Researcher: The site on this Roseobacteraceae CRISPR-associated protein, Cas2, mixes acidic, basic and greasy side chains, mostly on helices. How does a nanobody cover the greasy parts without stranding the charges?

The target: MALFSITYDLVAEKDYDRLTDRLKELDTVKVQLSHWLLSADNSTIEVKDHLAGYIDEDDKLMVIEFSKKPAFTKAFQGTNNWLSRFF

The starting nanobody: QVQLQESGGGLVQPGGSLRLSCAASGDITIFRVMGWYRQSPGKQRELVATINNKGSTIHVYSVKGRFTISRENAKNAWYLQMNSLKPEDTGVYYCHAHRRRGPDSWGQGTQVTVSS

Modelled complex:
């Protein structure tokens, strides 16, 4: 089981529901407007390739695996609860 | 709109093989991602494997080297070949498809049980 930071930069005129609906179905938490954390039993490349199927070719997506508790000034409600399951 | 139906599940001994099929009621070239998920008792549904509209495949780490996803556009179907099955592979397997517009498509599930 690994933890991932997922960030994206979607073209403003596009319907974002495709990617965000998929992320809601996985073990995730939304921590900032375009930033989610994910727990999955996958490699970083596998996570990126899976999520890339839900965005267009002019959209940007980055996936970073992390193993230490992230530090932040503020995040959406639920972030600390989600992180407490792993740290 | 497009309906998905799984087949090929069943009971098998550890080390055995099964081939799952997902039959779609329509043209699968509309899908950007086709895949397989599984749900074990007491766990959340998890990704197993995907194939995208460019033919690129992804298998989760726990099944890599043992399972292979493939597709046949002419038959409106995709498949999961499962080899070297382990008890931890037991669960309900769902086929899934994502298209650019509209809701995702899910099958009803097929049971795979790996036990001696």
């Amino acid at each position: 089981m690994a933890l991932f930071s997922i960030t994206y930069d979607l073209v403003a005129e596009k319907d974002y529901d495709r990617l965000t609906d998929r992320l809601k179905e996985l073990d995730t938490v939304k921590v900032q407007l375009s930033h989610w954390l994910l727990s999955a039993d996958n490699s970083t490349i596998e996570v990126k390739d899976h999520l890339a199927g839900y965005i267009d070719e002019d959209d940007k997506l980055m996936v970073i695996e992390f193993s230490k508790k992230p530090a932040f000034t503020k995040a959406f409600q639920g972030t600390n609860n989600w992180l407490s399951r792993f740290f | 709109q497009v309906q998905l139906q799984e087949s090929g599940g069943g009971l098998v001994q550890p080390g055995g093989s099964l081939r799952l099929s997902c039959a779609a009621s329509g043209d699968i070239t509309i899908f950007r991602v086709m895949g397989w998920y599984r749900q074990s008792p007491g766990k959340q549904r998890e990704l197993v494997a995907t194939i995208n509209n460019k033919g690129s495949t992804i298998h989760v780490y726990s099944v890599k080297g043992r399972f292979t996803i493939s597709r046949e556009n002419a038959k409106n179907a995709w498949y999961l070949q499962m080899n070297s099955l382990k008890p931890e592979d037991t669960g309900v397997y769902y086929c899934h498809a994502h298209r650019r517009r509209g809701p995702d498509s899910w099958g009803q599930g097929t049971q795979v049980t790996v036990s001696s």

Modeller: Every structure and outcome here is computed, with no experiment to confirm it. Nanobody numbering runs sequentially along the chain. The starting design, our first reference, has no reliable docking position.

Researcher: True or false: H98Y+R99Y, in CDR3, would outperform the reference.

Modeller: False, they are predicted to tie. Y98 rests against target R18 and Y54 while Y99 only grazes R18, but these contacts bring no clear gain.

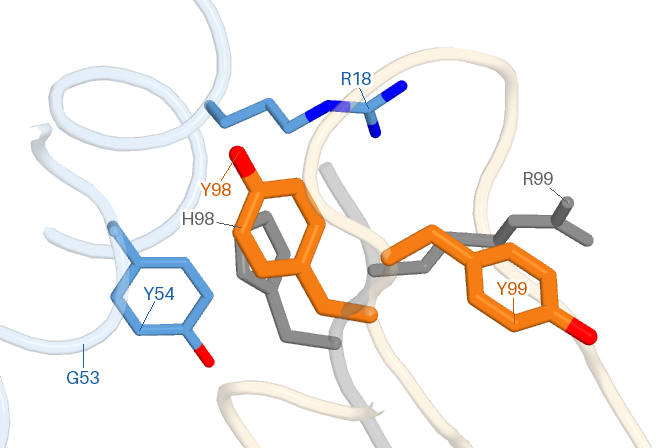
H98Y+R99Y near target R18, G53 and Y54, with old side chains gray, new ones orange and target residues blue. Here and below, any dashes link polar atoms that lie close in one sampled model; only those that persist from model to model count as bonds in the text.

Researcher: Predict the consequence of R99S+D104Q for target engagement.

Modeller: Probably weaker engagement. CDR3 loses two opposite charges, but with neither design docked convincingly, contacts cannot explain the drop.

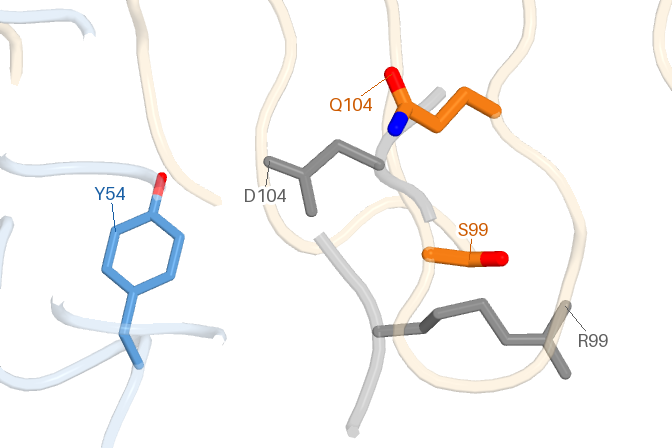
R99S+D104Q with target Y54.

Researcher: I need a binder at least as good as the reference. Does V33T+H96L clear that bar?

Modeller: No, it is predicted to fall short. CDR1 gains a hydroxyl and CDR3 a greasy side chain; the placement stays uncertain, and neither can be singled out.

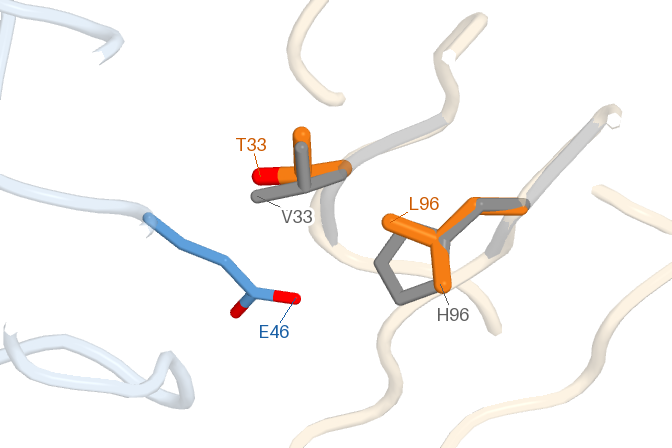
V33T+H96L with target E46, the old binder overlaid on the new pose.

Researcher: What does I58D do to affinity?

Modeller: It lowers predicted affinity. An acid replaces a hydrophobic CDR2 side chain. Burying that charge could be costly, though no trustworthy pose shows it.

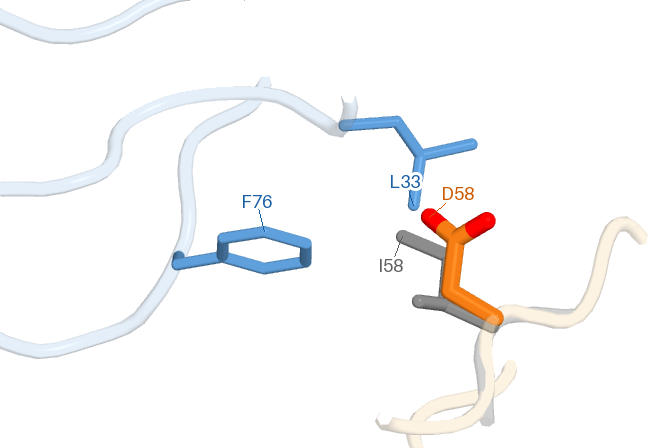
I58D with target L33 and F76, the old binder overlaid on the new pose.

Researcher: True or false: R100S would beat the reference.

Modeller: False, expect a tie. Removing this CDR3 charge leaves the docking unresolved.

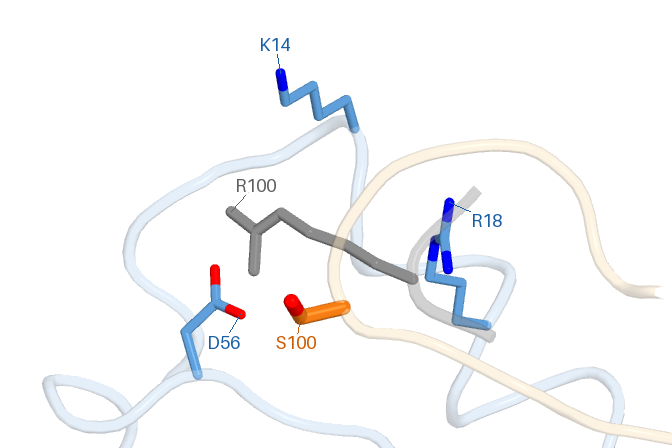
R100S with target K14, R18 and D56.

Researcher: What is your forecast for I58V+R100I?

Modeller: Probably weaker engagement. One side chain shrinks and the other turns hydrophobic, with no dependable contacts to say which matters.

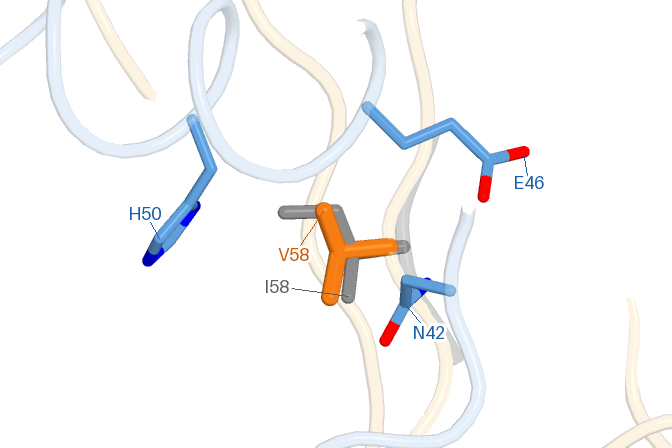
I58V with target N42, E46 and H50, the old binder overlaid on the new pose.

Researcher: Is V33L+T50S at least as good as the reference?

Modeller: No, it is expected to fall short. Both changes remove branching next to the backbone, in CDR1 and CDR2, but the uncertain pose offers no explanation.

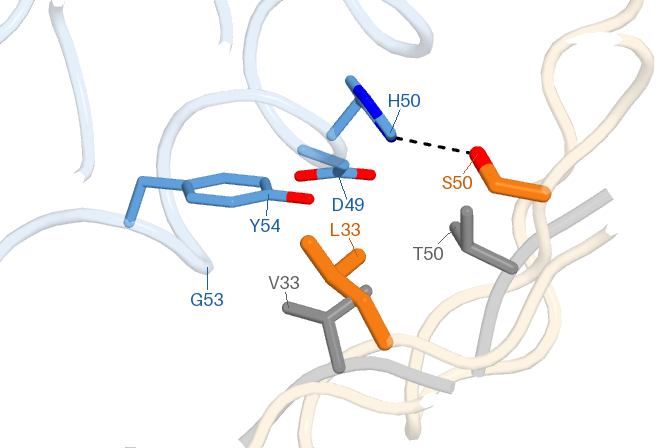
V33L+T50S with target D49, H50, G53 and Y54.

Researcher: What does I58D+D104Q do to affinity?

Modeller: It lowers it in the model, again without settled docking. Removing the CDR3 acid does not rescue the aspartate in CDR2.

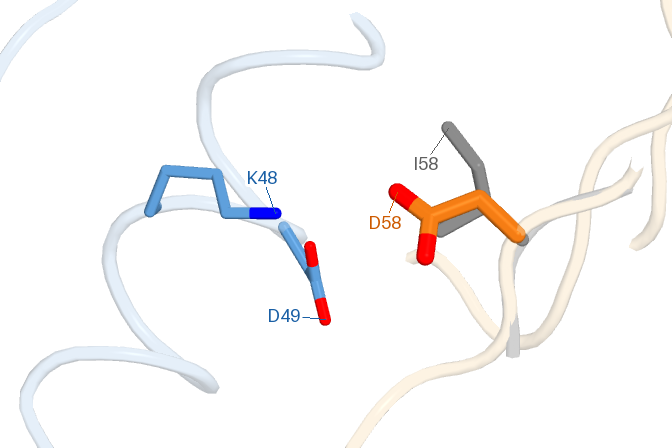
I58D with target K48 and D49, the old binder overlaid on the new pose.

Researcher: True or false: I58W+H98Y would outperform the reference.

Modeller: True, it is predicted to, and it becomes the reference. A defined pose emerges, with W58 against target L26, N42, V47 and H50. Y98 lies on target R18 and Y54 and hydrogen-bonds to the backbone of G53. A broad ring plausibly suits the partly greasy patch around target L26 and V47, though this round cannot divide the credit.

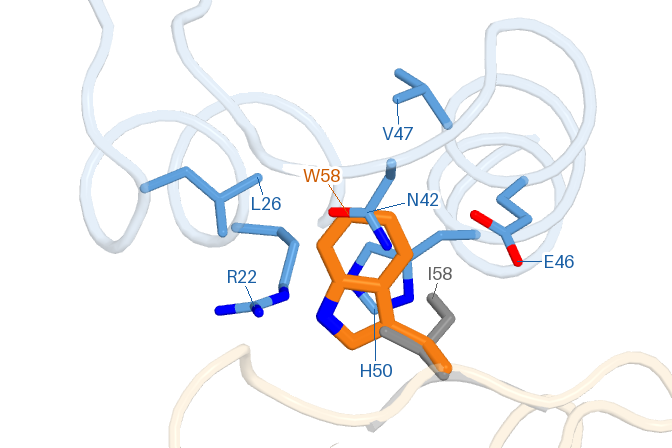
I58W with target R22, L26, N42, E46, V47 and H50, the old binder overlaid on the new pose.

Researcher: Predict the consequence of S56Q+R100K.

Modeller: Probably no change in engagement. The nanobody's Q56, in CDR2, keeps serine's contact with target D49 and adds a hydrogen bond. K100, however, only brushes target D56 and E57, where arginine made salt bridges, and the nanobody's N52 loses its bond to the target's D49 backbone. Gains and losses may cancel.

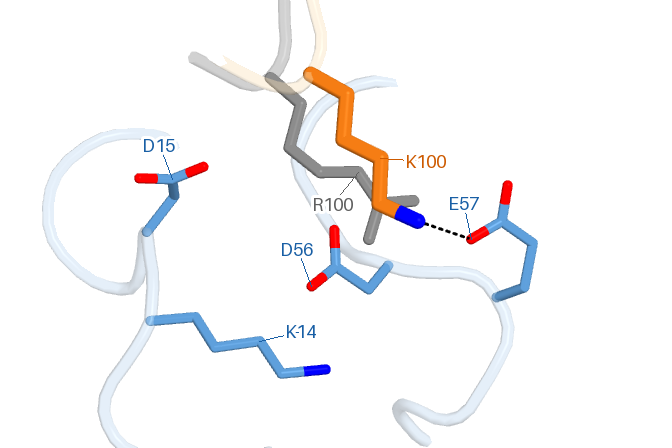
R100K with target K14, D15, D56 and E57.

Researcher: Does R32H, in CDR1, meet the bar?

Modeller: Yes, as a predicted match, so the reference stays. R32 bonds to the target's I55 backbone and pairs with its D56; histidine merely skims its G53. The nanobody's R100 picks up the I55 bond and settles against that aspartate, perhaps compensating.

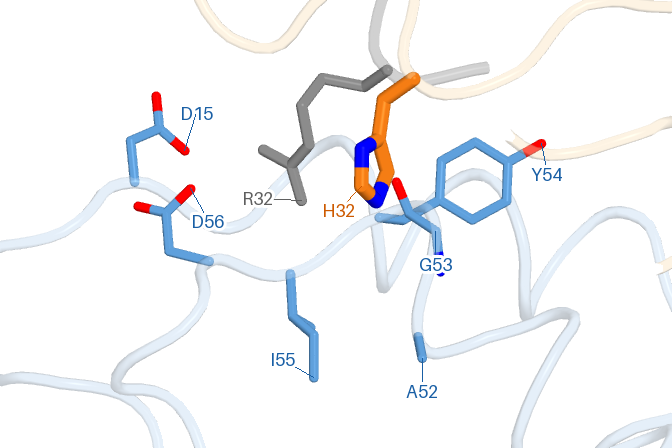
R32H with target D15, A52, G53, Y54, I55 and D56.

Researcher: What does Y98S+R99G do to affinity?

Modeller: It lowers computed affinity. Serine gives up tyrosine's packing on target R18 and Y54 and its bond to G53. G99 gains a backbone hydrogen bond to target R18, which arginine hardly reached. The missing ring is a likely cause, although glycine could also loosen the loop.

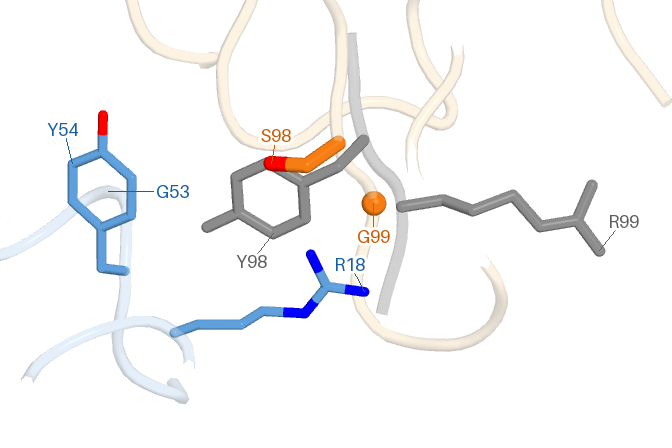
Y98S+R99G with target R18, G53 and Y54.

Researcher: True or false: T50V+S56N would beat the reference.

Modeller: False, the prediction is a tie. The nanobody's T50 packs and hydrogen-bonds with target H50, whereas valine lacks the hydroxyl and makes only glancing contact. N56 sits against target D49 as serine did. That hydrogen bond appears dispensable in this pairing.

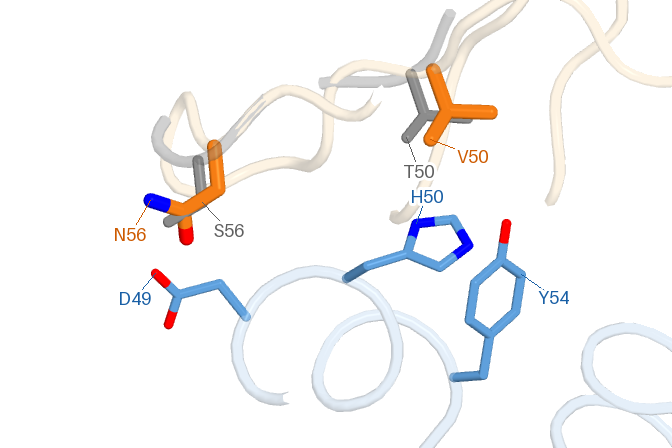
T50V+S56N with target D49, H50 and Y54.

Researcher: What do you predict for N52Q+Y98H?

Modeller: Probably stronger engagement, making this the reference. In CDR2, the longer Q52 keeps asparagine's bond to the target's D49 backbone and adds one to the backbone of its H50. The restored H98 still covers target R18 and Y54, without the G53 bond. Framework Y37 and L47 now meet target E25, while the nanobody's R100 backbone bonds to target R18 and its D104 loses a salt bridge there. Glutamine's reach may help, but neither change is isolated.

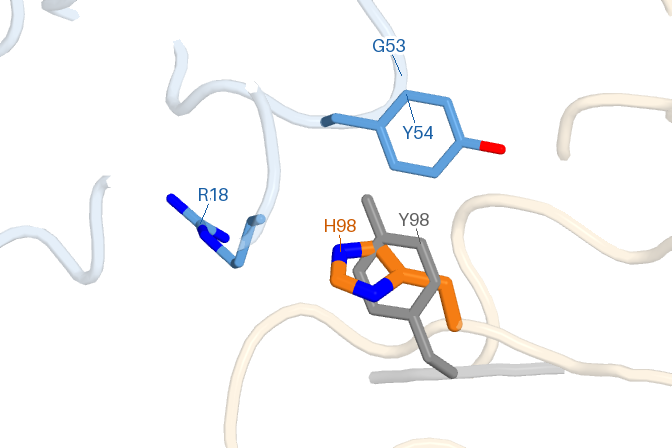
Y98H with target R18, G53 and Y54.

Researcher: Does W58F clear the bar?

Modeller: Yes, it is predicted to surpass the reference by a wide margin and replaces it. Phenylalanine keeps tryptophan's contacts with target L26, N42, V47 and H50, dropping A40 and E46. Framework K64 now forms a salt bridge with target E46, and the nanobody's Q52 packs against target D49 and H50, losing its bond to the latter. I infer that the smaller ring fits the patch better and leaves the acid accessible to lysine.

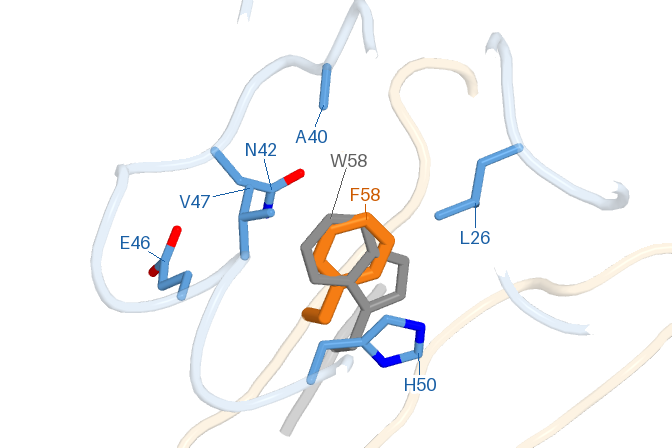
W58F with target L26, A40, N42, E46, V47 and H50.

Researcher: What does H59T+R100N do to affinity?

Modeller: Nothing meaningful; predicted affinity holds steady and the reference stays. CDR2 position 59 only skirts target N42 either way. N100 hydrogen-bonds to target R18, as R100 did through its backbone, so arginine's charge seems unnecessary here.

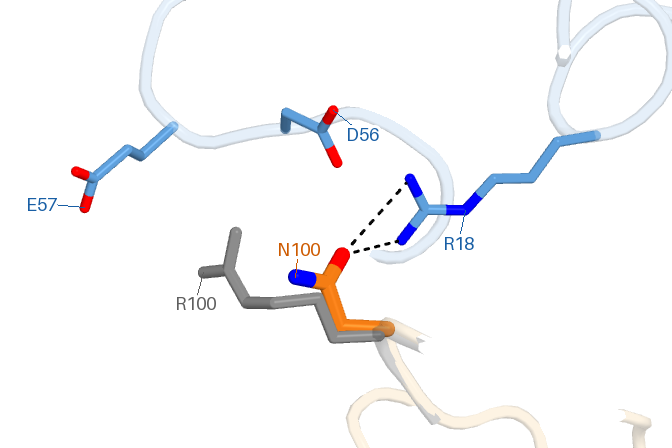
R100N with target R18, D56 and E57.

Researcher: Which design is best overall, and what does this target want?

Modeller: The best carries N52Q+I58F, with a confidently modelled interface and predicted binding far better than the start: QVQLQESGGGLVQPGGSLRLSCAASGDITIFRVMGWYRQSPGKQRELVATIQNKGSTFHVYSVKGRFTISRENAKNAWYLQMNSLKPEDTGVYYCHAHRRRGPDSWGQGTQVTVSS

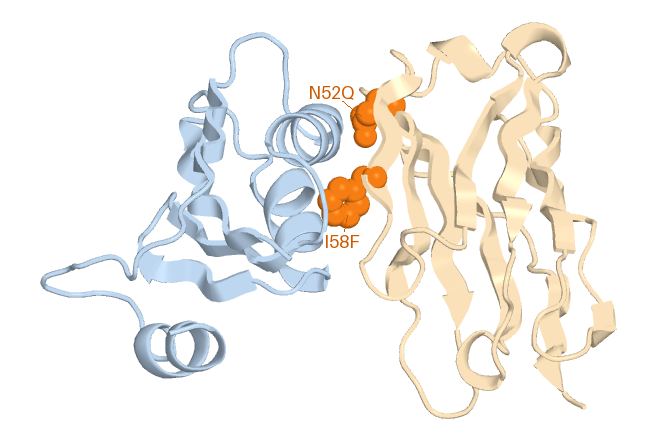
The final complex, target pale blue and nanobody pale orange, with side chains that differ from the start as orange spheres.

Modeller: The predictions favor an aromatic at nanobody position 58 against target L26, N42, V47 and H50, with phenylalanine well ahead of tryptophan. They also favor a ring at 98, histidine or tyrosine, across target R18 and Y54, and glutamine at 52 beside target D49 and H50, though that evidence comes from paired changes.

Around these, the nanobody's V33 covers target G53 and Y54, and its framework Y37 and K64 supply polar partners for target E25 and E46. Nanobody positions 32, 50, 56, 59 and 100 tolerate some substitutions, so an extra hydrogen bond or salt bridge need not mean a gain. The predictions argue against aspartate at 58 and against stripping 98 and 99 down to serine and glycine together.